# Substitutions in an antibody Fv directed at a DUF433 domain-containing protein

The target, a DUF433 domain-containing protein from the Terrabacteria group, presents a site made of loops and a few helical residues, where nonpolar, polar and charged groups lie close together. A binder must cover the nonpolar surface while providing partners for the polar groups it shields from water. All structures and binding effects described here are computed, and none has been measured.

Target sequence: MKLPEAPELVREIVGEHPYDYYPLGQFVVIAPGVCGGRPTFKYTRLEVSAVLSLLSEGRSIDEVAAAYAMSNLRQEAIREALRLADEALTHPRLND

Starting Fv: VH: EVQLQQSGPELVKPGASVKISCKASGYPFTNQPVNWVKQSHGKNLEWIGLINPANDVKRYNQKFKGKATLTVDKSSRTAYMELLSLTSEDSAVYYCARPFPDKPFLEVWGAGTTVTVSS VL: DIQMTQTTSSLSASLGDRVTISCRASQDIDDDLHWYQQKPDGTVNLLIFYADELDSGVPSRFSGSGSGTDYSLTISNLEQEDIATYFCQQFYLGVLTFGGGTKLEIK

Folding the sequences together gives this model.
């Protein structure tokens, strides 16, 4: 996945703790030290790949959001993940 | 230390309302939902619902829609539950609880708030 | 909603015994099954999550098993401090439900 303009590390203080991340969008981030640096939803340890896998198995966006209500997963975050996956597939960064 | 401190016991009359509180400390309050659970005399636990403090998104057990109202105050790190139109069936111990981050199980529980509805 | 059934509401056993508490779901919940201990003073603690994983600090005499619709909590070498009520819980479809609880007493 190609990051736009080499995004800078963002640091927020959440509660009493720093939360560092590289934004891939409004909801999807890469947070160092979280899930091996794989894309997650902001403020969570929920990997984007887990959500996309459920969708590929035929669950609706509504059903996936409900299943992850404890992570405050919103439909618009799921749609962003889909758009990012689409960009990755249709704009390959380098054919290897 | 992660803690959920609940308000003290309430003795209320039928038909009234009551608002109980759950103050969070020791974790990023806005990142985790606060869940509410009712325990009635039969020791039965019933999930009332959850509220996510980040965006005020709520989910209710259908049974408690119209009975319970969940709110949060982010500045004081406090979740509230208001119970409306009280009857003797609402006499119970009410717990707030927070999940393990991003998991479907409740890791930290408050001590409970006893609500007694009596004429 | 998915119903969780604990058919045994009360169980008596002796210190040192091995006891098993059962929980049945009304449909397959794919190991989204968690166990809680409620002490007599009302304190609730998570014991086991995802059917068989012990929460941090939980004694190894507690174990969980099961899959699909049928799940069990086992306490080996029963101790006095294990006097409590035990609840199972699921959240598989986004609605959280508990079993009715099993009260454990020491003879």
């Amino acid at each position: 996945m190609k990051l736009p303009e080499a995004p800078e590390l963002v640091r927020e203080i959440v509660g009493e703790h720093p939360y560092d991340y590289y934004p891939l969008g409004q909801f999807v981030v890469i947070a160092p030290g979280v899930c091996g640096g794989r894309p997650t939803f902001k403020y969570t340890r929920l990997e984007v790949s887990a959500v996309l896998s459920l969708l590929s198995e035929g669950r609706s966006i509504d059903e996936v959001a409900a299943a992850y209500a404890m992570s405050n997963l919103r439909q618009e975050a799921i749609r962003e993940a889909l758009r990012l996956a689409d960009e990755a597939l249709t704009h390959p960064r380098l054919n290897d | 230390e992660v803690q959920l401190q609940q308000s003290g016991p309430e003795l209320v009359k039928p038909g009234a309302s009551v608002k109980i509180s759950c103050k969070a400390s020791g974790y990023p309050f806005t990142n985790q939902p606060v869940n509410w659970v009712k325990q009635s005399h039969g020791k039965n636990l019933e999930w009332i619902g959850l509220i996510n403090p980040a965006n005020d998104v709520k989910r209710y057990n259908q049974k408690f829609k119209g009975k319970a109202t969940l709110t949060v105050d982010k500045s004081s790190r406090t979740a509230y539950m208001e119970l409306l139109s009280l009857t003797s069936e609402d006499s119970a111990v009410y717990y707030c609880a927070r999940p393990f981050p991003d998991k479907p199980f409740l890791e930290v529980w408050g001590a409970g708030t006893t609500v007694t509805v009596s004429s | 909603d998915i119903q969780m059934t604990q058919t045994t509401s009360s169980l008596s056993a002796s210190l040192g015994d091995r006891v098993t508490i059962s929980c049945r779901a009304s449909q397959d919940i794919d190991d989204d099954l968690h166990w809680y201990q409620q002490k007599p003073d009302g304190t609730v603690n998570l014991l086991i999550f995802y059917a068989d994983e012990l929460d941090s600090g939980v004694p190894s005499r507690f174990s969980g098993s099961g899959s699909g619709t049928d799940y069990s909590l086992t306490i080996s070498n029963l101790e006095q401090e294990d006097i409590a009520t035990y609840f199972c819980q699921q959240f598989y479809l986004g609605v959280l439900t508990f079993g009715g609880g099993t009260k454990l007493e020491i003879k």

Residues are numbered sequentially along each chain, not by an antibody numbering scheme. In the starting model, heavy-chain P33, N35, L50 and P99 and light-chain F91 surround target M70, while heavy-chain N52 and N55 hydrogen-bond to target N72. Each design is built on and compared with the current lead, initially this Fv.

## 1. Light-chain F91S

With light-chain F91S, predicted affinity falls. In the current lead, this CDR-L3 phenylalanine rests against target A69 and M70. Serine is small and polar and probably cannot cover that nonpolar surface, although the variant's pose is too uncertain to assign contacts.

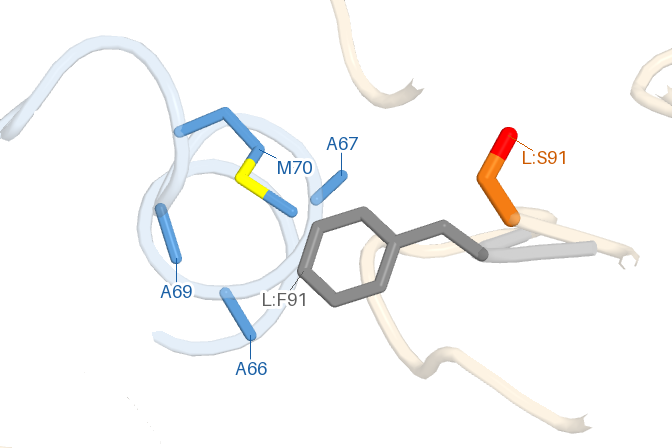
Light-chain F91S laid onto the earlier pose near target A66, A67, A69 and M70, with the old side chain gray, the new one orange and target residues blue. Dashes in these pictures mark polar contacts in a single prediction; only those that persist from model to model count as bonds in the text.

## 2. Heavy-chain F100R/D102Y

The CDR-H3 pair F100R/D102Y is predicted to boost binding and becomes the current lead. Heavy-chain D102 contacted target T44 and hydrogen-bonded to S71 and the R45 backbone, whereas tyrosine lies against target Y43 and N72. Heavy-chain R100 only grazes target H17, where phenylalanine had no steady contact.

The pose shifts: heavy-chain R59 reaches target A67, heavy-chain L106 meets target M70, and heavy-chain K103 hydrogen-bonds to the target Y43 backbone, while light-chain F91 leaves target A69. The broad tyrosine ring may suit this loop surface, but neither substitution can be credited alone.

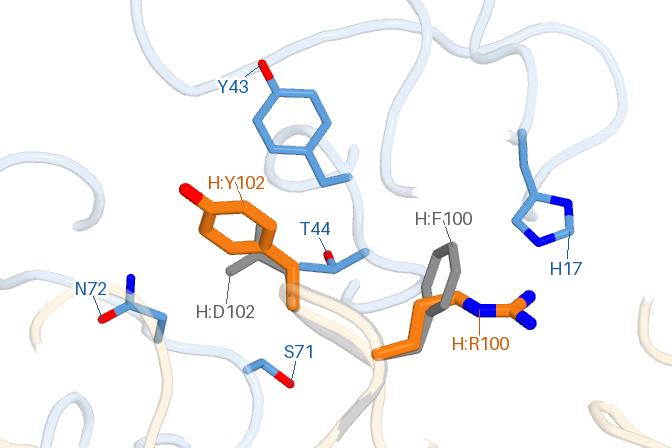
Heavy-chain F100R/D102Y near target H17, Y43, T44, S71 and N72, with the old binder laid onto the new pose.

## 3. Heavy-chain N31D/R100G

Heavy-chain N31D/R100G is predicted to bind more weakly. The backbone of N31, in CDR-H1, hydrogen-bonded to target N72, but neither new residue holds a steady contact. Heavy-chain N52 also loses its bond to target N72, and heavy-chain R59 leaves target A67. The added negative charge or a more flexible CDR-H3 could be responsible.

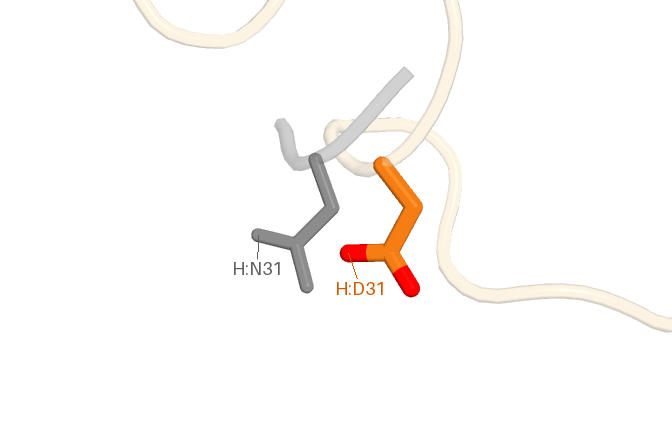
Heavy-chain N31D, with no target residue close enough to be drawn.

## 4. Heavy-chain P33T

Heavy-chain P33T leaves predicted affinity essentially unchanged and is not retained. The CDR-H1 proline only brushed target A69 and M70, and threonine sits more firmly against A69. That gain may be offset elsewhere, as heavy-chain N35 and L106 lose target M70 and heavy-chain N52 loses its bond to target N72.

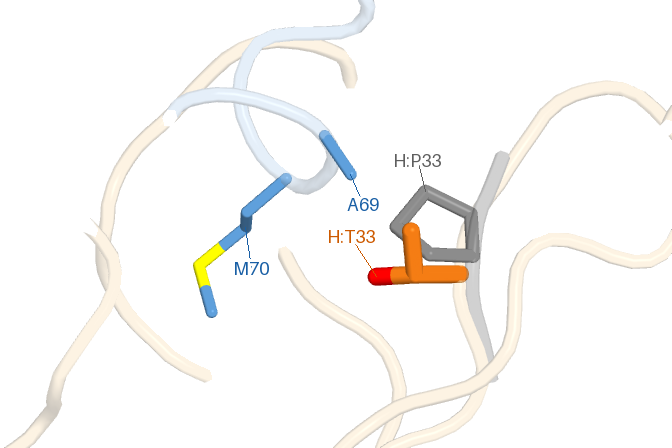
Heavy-chain P33T beside target A69 and M70.

## 5. Heavy-chain N35W

The predicted effect of heavy-chain N35W is strongly negative. The CDR-H1 asparagine lies against target M70, and with tryptophan no reliable pose emerges. The large indole plausibly overfills the space around the methionine, although no trustworthy structure confirms this.

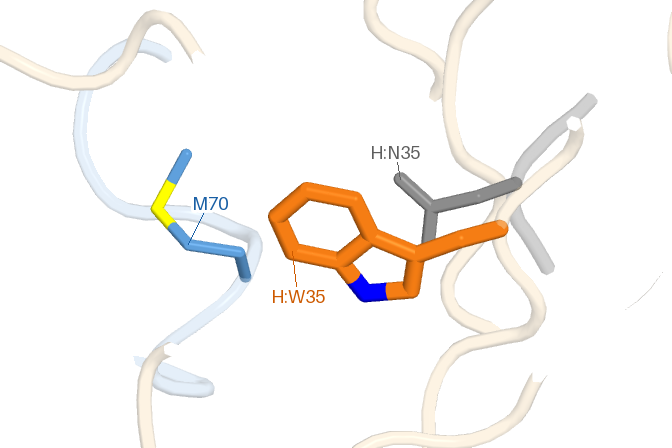
Heavy-chain N35W beside target M70.

## 6. Heavy-chain Y102G/P104I

Heavy-chain Y102G/P104I is predicted to bind about as well as the current lead, which stays. Glycine gives up the ring's packing with target Y43 and N72 and only skims Y43, T44 and S71. Isoleucine makes firm contact with target M70, which proline merely grazed. Heavy-chain P101 gains target V14, while heavy-chain R59 loses target A67. New nonpolar contacts may balance the missing ring.

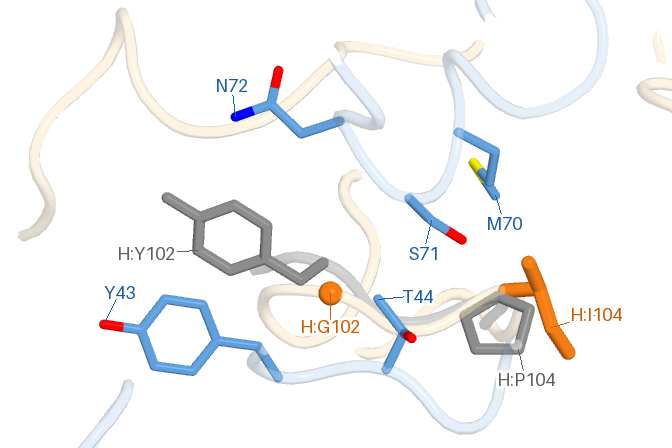
Heavy-chain Y102G/P104I near target Y43, T44, M70, S71 and N72.

## 7. Heavy-chain R59K

Heavy-chain R59K is neutral in its predicted effect and is not carried forward. The CDR-H2 arginine lies along the helical target residues A66 and A67, whereas lysine keeps only a faint contact with A66. This packing appears to matter little, at least when the positive charge is preserved.

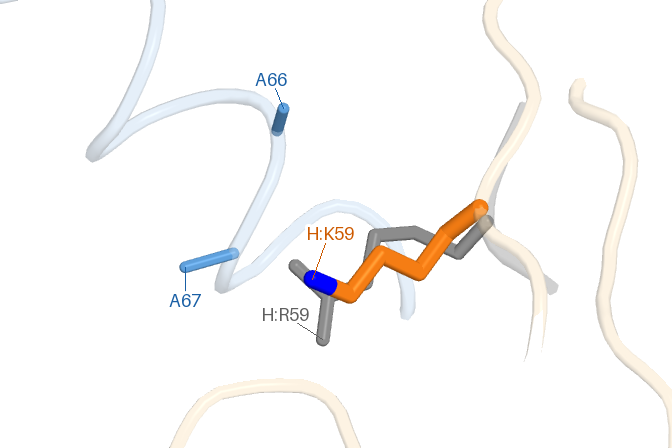
Heavy-chain R59K beside target A66 and A67.

## 8. Heavy-chain N52R

Predicted affinity rises with heavy-chain N52R, making this design the current lead. Both side chains hydrogen-bond from CDR-H2 to target N72, and heavy-chain N35 loses its contact with target M70. Arginine offers longer reach and more hydrogen-bond donors, but the contacts do not themselves explain the gain.

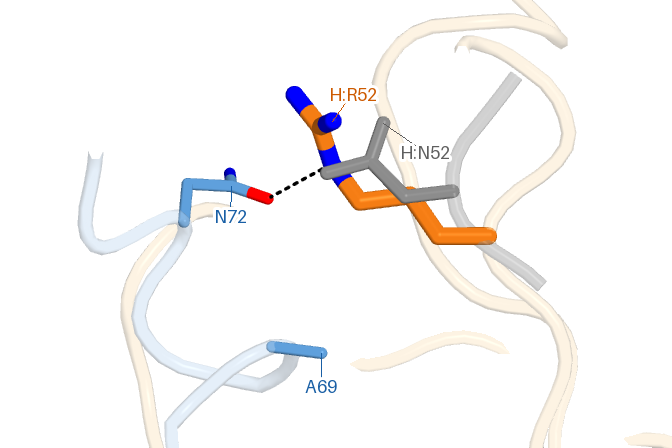
Heavy-chain N52R beside target A69 and N72.

## 9. Heavy-chain Y102V

Heavy-chain Y102V is predicted to diminish binding sharply. In the current lead, tyrosine spans target Y43, T44 and N72, while valine contacts Y43 and S71. A short, branched side chain seems unable to cover both loop segments as the ring does, despite being hydrophobic.

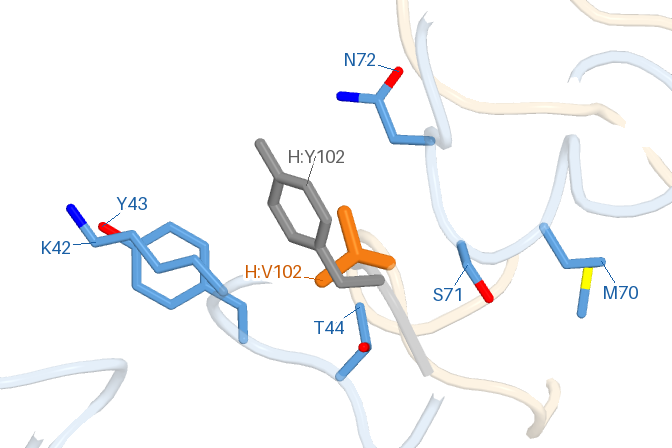
Heavy-chain Y102V near target K42, Y43, T44, M70, S71 and N72.

## 10. Heavy-chain R100Y

With heavy-chain R100Y, the Fv is predicted to bind more weakly. Arginine has no steady target contact in the current lead, whereas tyrosine meets target V14. Heavy-chain N35 also regains target M70, and light-chain S56 hydrogen-bonds to target E16. These added contacts do not account for the decline. Arginine may act indirectly, through its charge or the shape of CDR-H3.

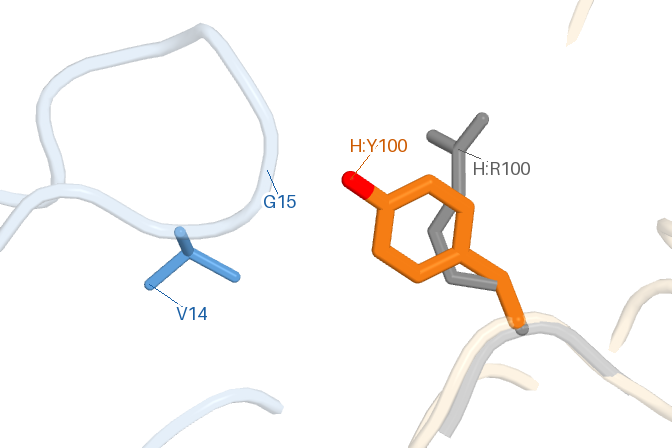
Heavy-chain R100Y beside target V14 and G15.

## 11. Light-chain E53R/F91L

Predicted affinity falls steeply with light-chain E53R/F91L. The CDR-L2 glutamate formed a salt bridge with target R45, and arginine, now of like charge, makes no steady contact. Leucine keeps target M70 but loses the phenylalanine's contact with target Y68. Both losses are plausible causes, and their shares are unresolved.

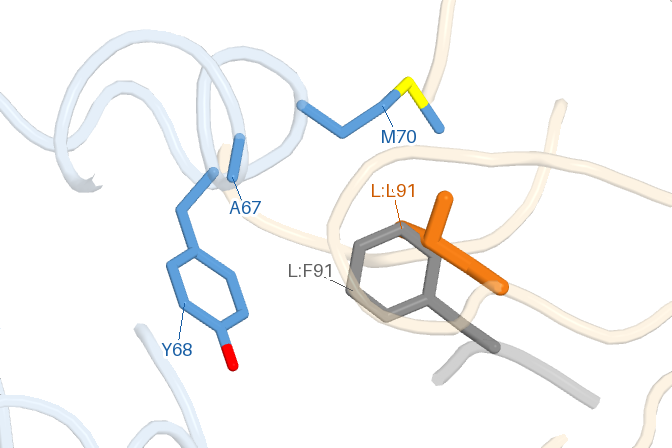
Light-chain F91L near target A67, Y68 and M70.

## 12. Heavy-chain A54D

The predicted effect of heavy-chain A54D is positive, and the design becomes the current lead. The CDR-H2 alanine had no steady target contact, whereas aspartate forms a salt bridge with target R74. Heavy-chain R52 now also lies near that arginine. The carboxylate probably helps by pairing with target R74, and may ease repulsion between the two positive charges.

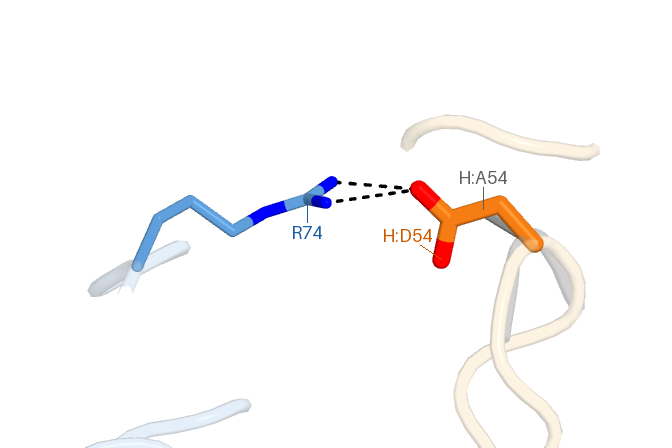
Heavy-chain A54D beside target R74.

## 13. Heavy-chain R52S and light-chain Y50I

Combining heavy-chain R52S with light-chain Y50I is predicted to weaken binding greatly. In the current lead, the arginine lies against target A69 and N72, hydrogen-bonding to N72 and the A69 backbone. Serine scarcely reaches N72. In CDR-L2, isoleucine loses the tyrosine's contact with target R45.

Contacts with target L54, A67 and Y68 are also lost elsewhere. New backbone-mediated bonds, from heavy-chain Y102 to target S71 and light-chain G94 to target A67, apparently do not compensate. Either shortened side chain could drive the decline.

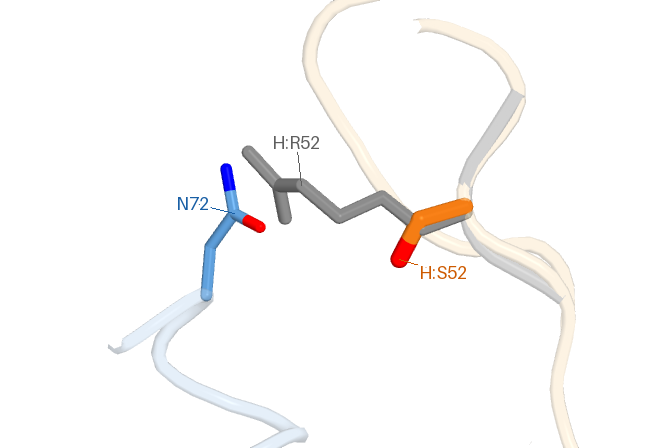
Heavy-chain R52S beside target N72, with the old binder laid onto the new pose.

## 14. Heavy-chain L50W/D54T

Heavy-chain L50W/D54T is predicted to diminish binding. Tryptophan extends the CDR-H2 leucine's contact with target M70 to include A69, but threonine loses the salt bridge with target R74. Heavy-chain V57 and R59 lose target A66 and A67, respectively, although heavy-chain R52 and Y102 gain contacts. Losing the salt bridge fits the result of design 12, but the bulkier ring may also contribute.

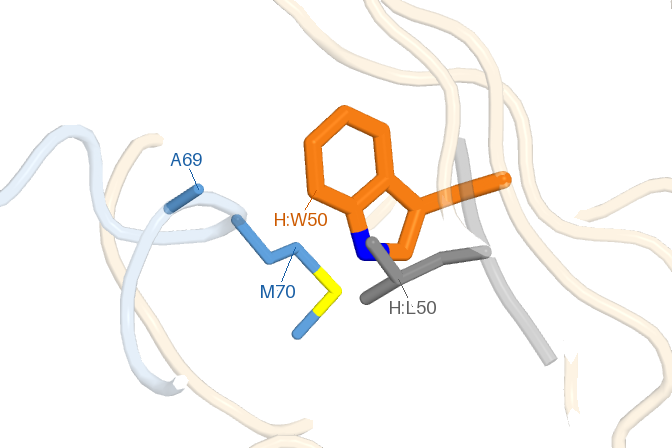
Heavy-chain L50W beside target A69 and M70.

## 15. Heavy-chain Y102G

Heavy-chain Y102G on its own is predicted to bind far more weakly. Tyrosine covered target Y43, T44 and N72 and hydrogen-bonded to N72, while glycine makes only glancing contacts. Gains elsewhere, with target Y68 and the backbones of A67 and L73, seem insufficient to replace the ring. The same substitution was tolerated in design 6, perhaps because heavy-chain P104I compensated, although that design also lacked heavy-chain N52R/A54D.

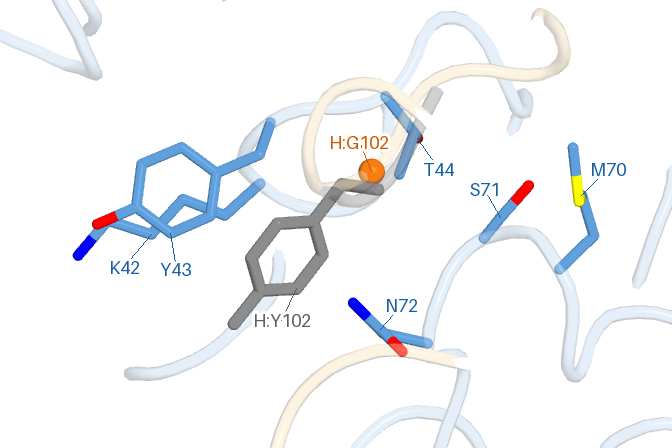
Heavy-chain Y102G near target K42, Y43, T44, M70, S71 and N72.

## What the predictions favor at this site

The best design overall is design 12, carrying heavy-chain N52R/A54D/F100R/D102Y and an unchanged light chain. It is predicted to bind far more tightly than the starting Fv, and its modelled interface is confident.

Final Fv: VH: EVQLQQSGPELVKPGASVKISCKASGYPFTNQPVNWVKQSHGKNLEWIGLIRPDNDVKRYNQKFKGKATLTVDKSSRTAYMELLSLTSEDSAVYYCARPRPYKPFLEVWGAGTTVTVSS VL: DIQMTQTTSSLSASLGDRVTISCRASQDIDDDLHWYQQKPDGTVNLLIFYADELDSGVPSRFSGSGSGTDYSLTISNLEQEDIATYFCQQFYLGVLTFGGGTKLEIK

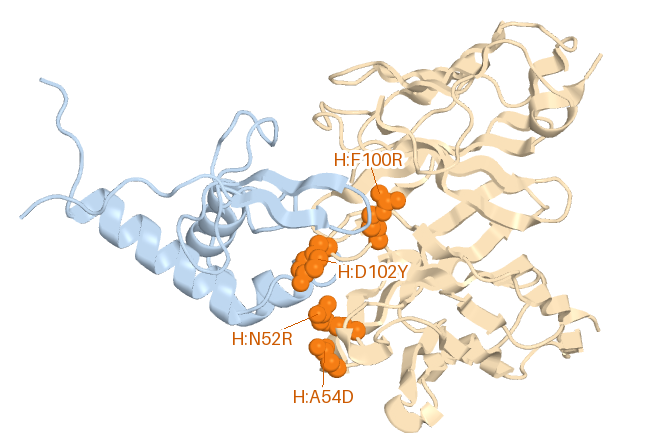
The final complex, with the target pale blue, the binder pale orange and side chains that differ from the start as orange spheres.

The predictions favor a nonpolar enclosure for target M70, formed by heavy-chain L50, P99 and L106 and light-chain F91 and L96. The phenylalanine also reaches target Y68. Around this core, they favor tyrosine at heavy-chain 102 to span target Y43, T44 and N72, arginine at heavy-chain 52 to hydrogen-bond with target N72 and the A69 backbone, and aspartate at heavy-chain 54 to pair with target R74.

Arginine is preferred to tyrosine at heavy-chain 100, for reasons the contacts leave open. Light-chain Y50 and E53, which can engage target R45, are sensible to keep, though each was changed only alongside another residue. Heavy-chain 33 and 59 tolerate the replacements tried. The changes to avoid are tryptophan at heavy-chain 35, serine at light-chain 91, and an uncompensated small side chain at heavy-chain 102.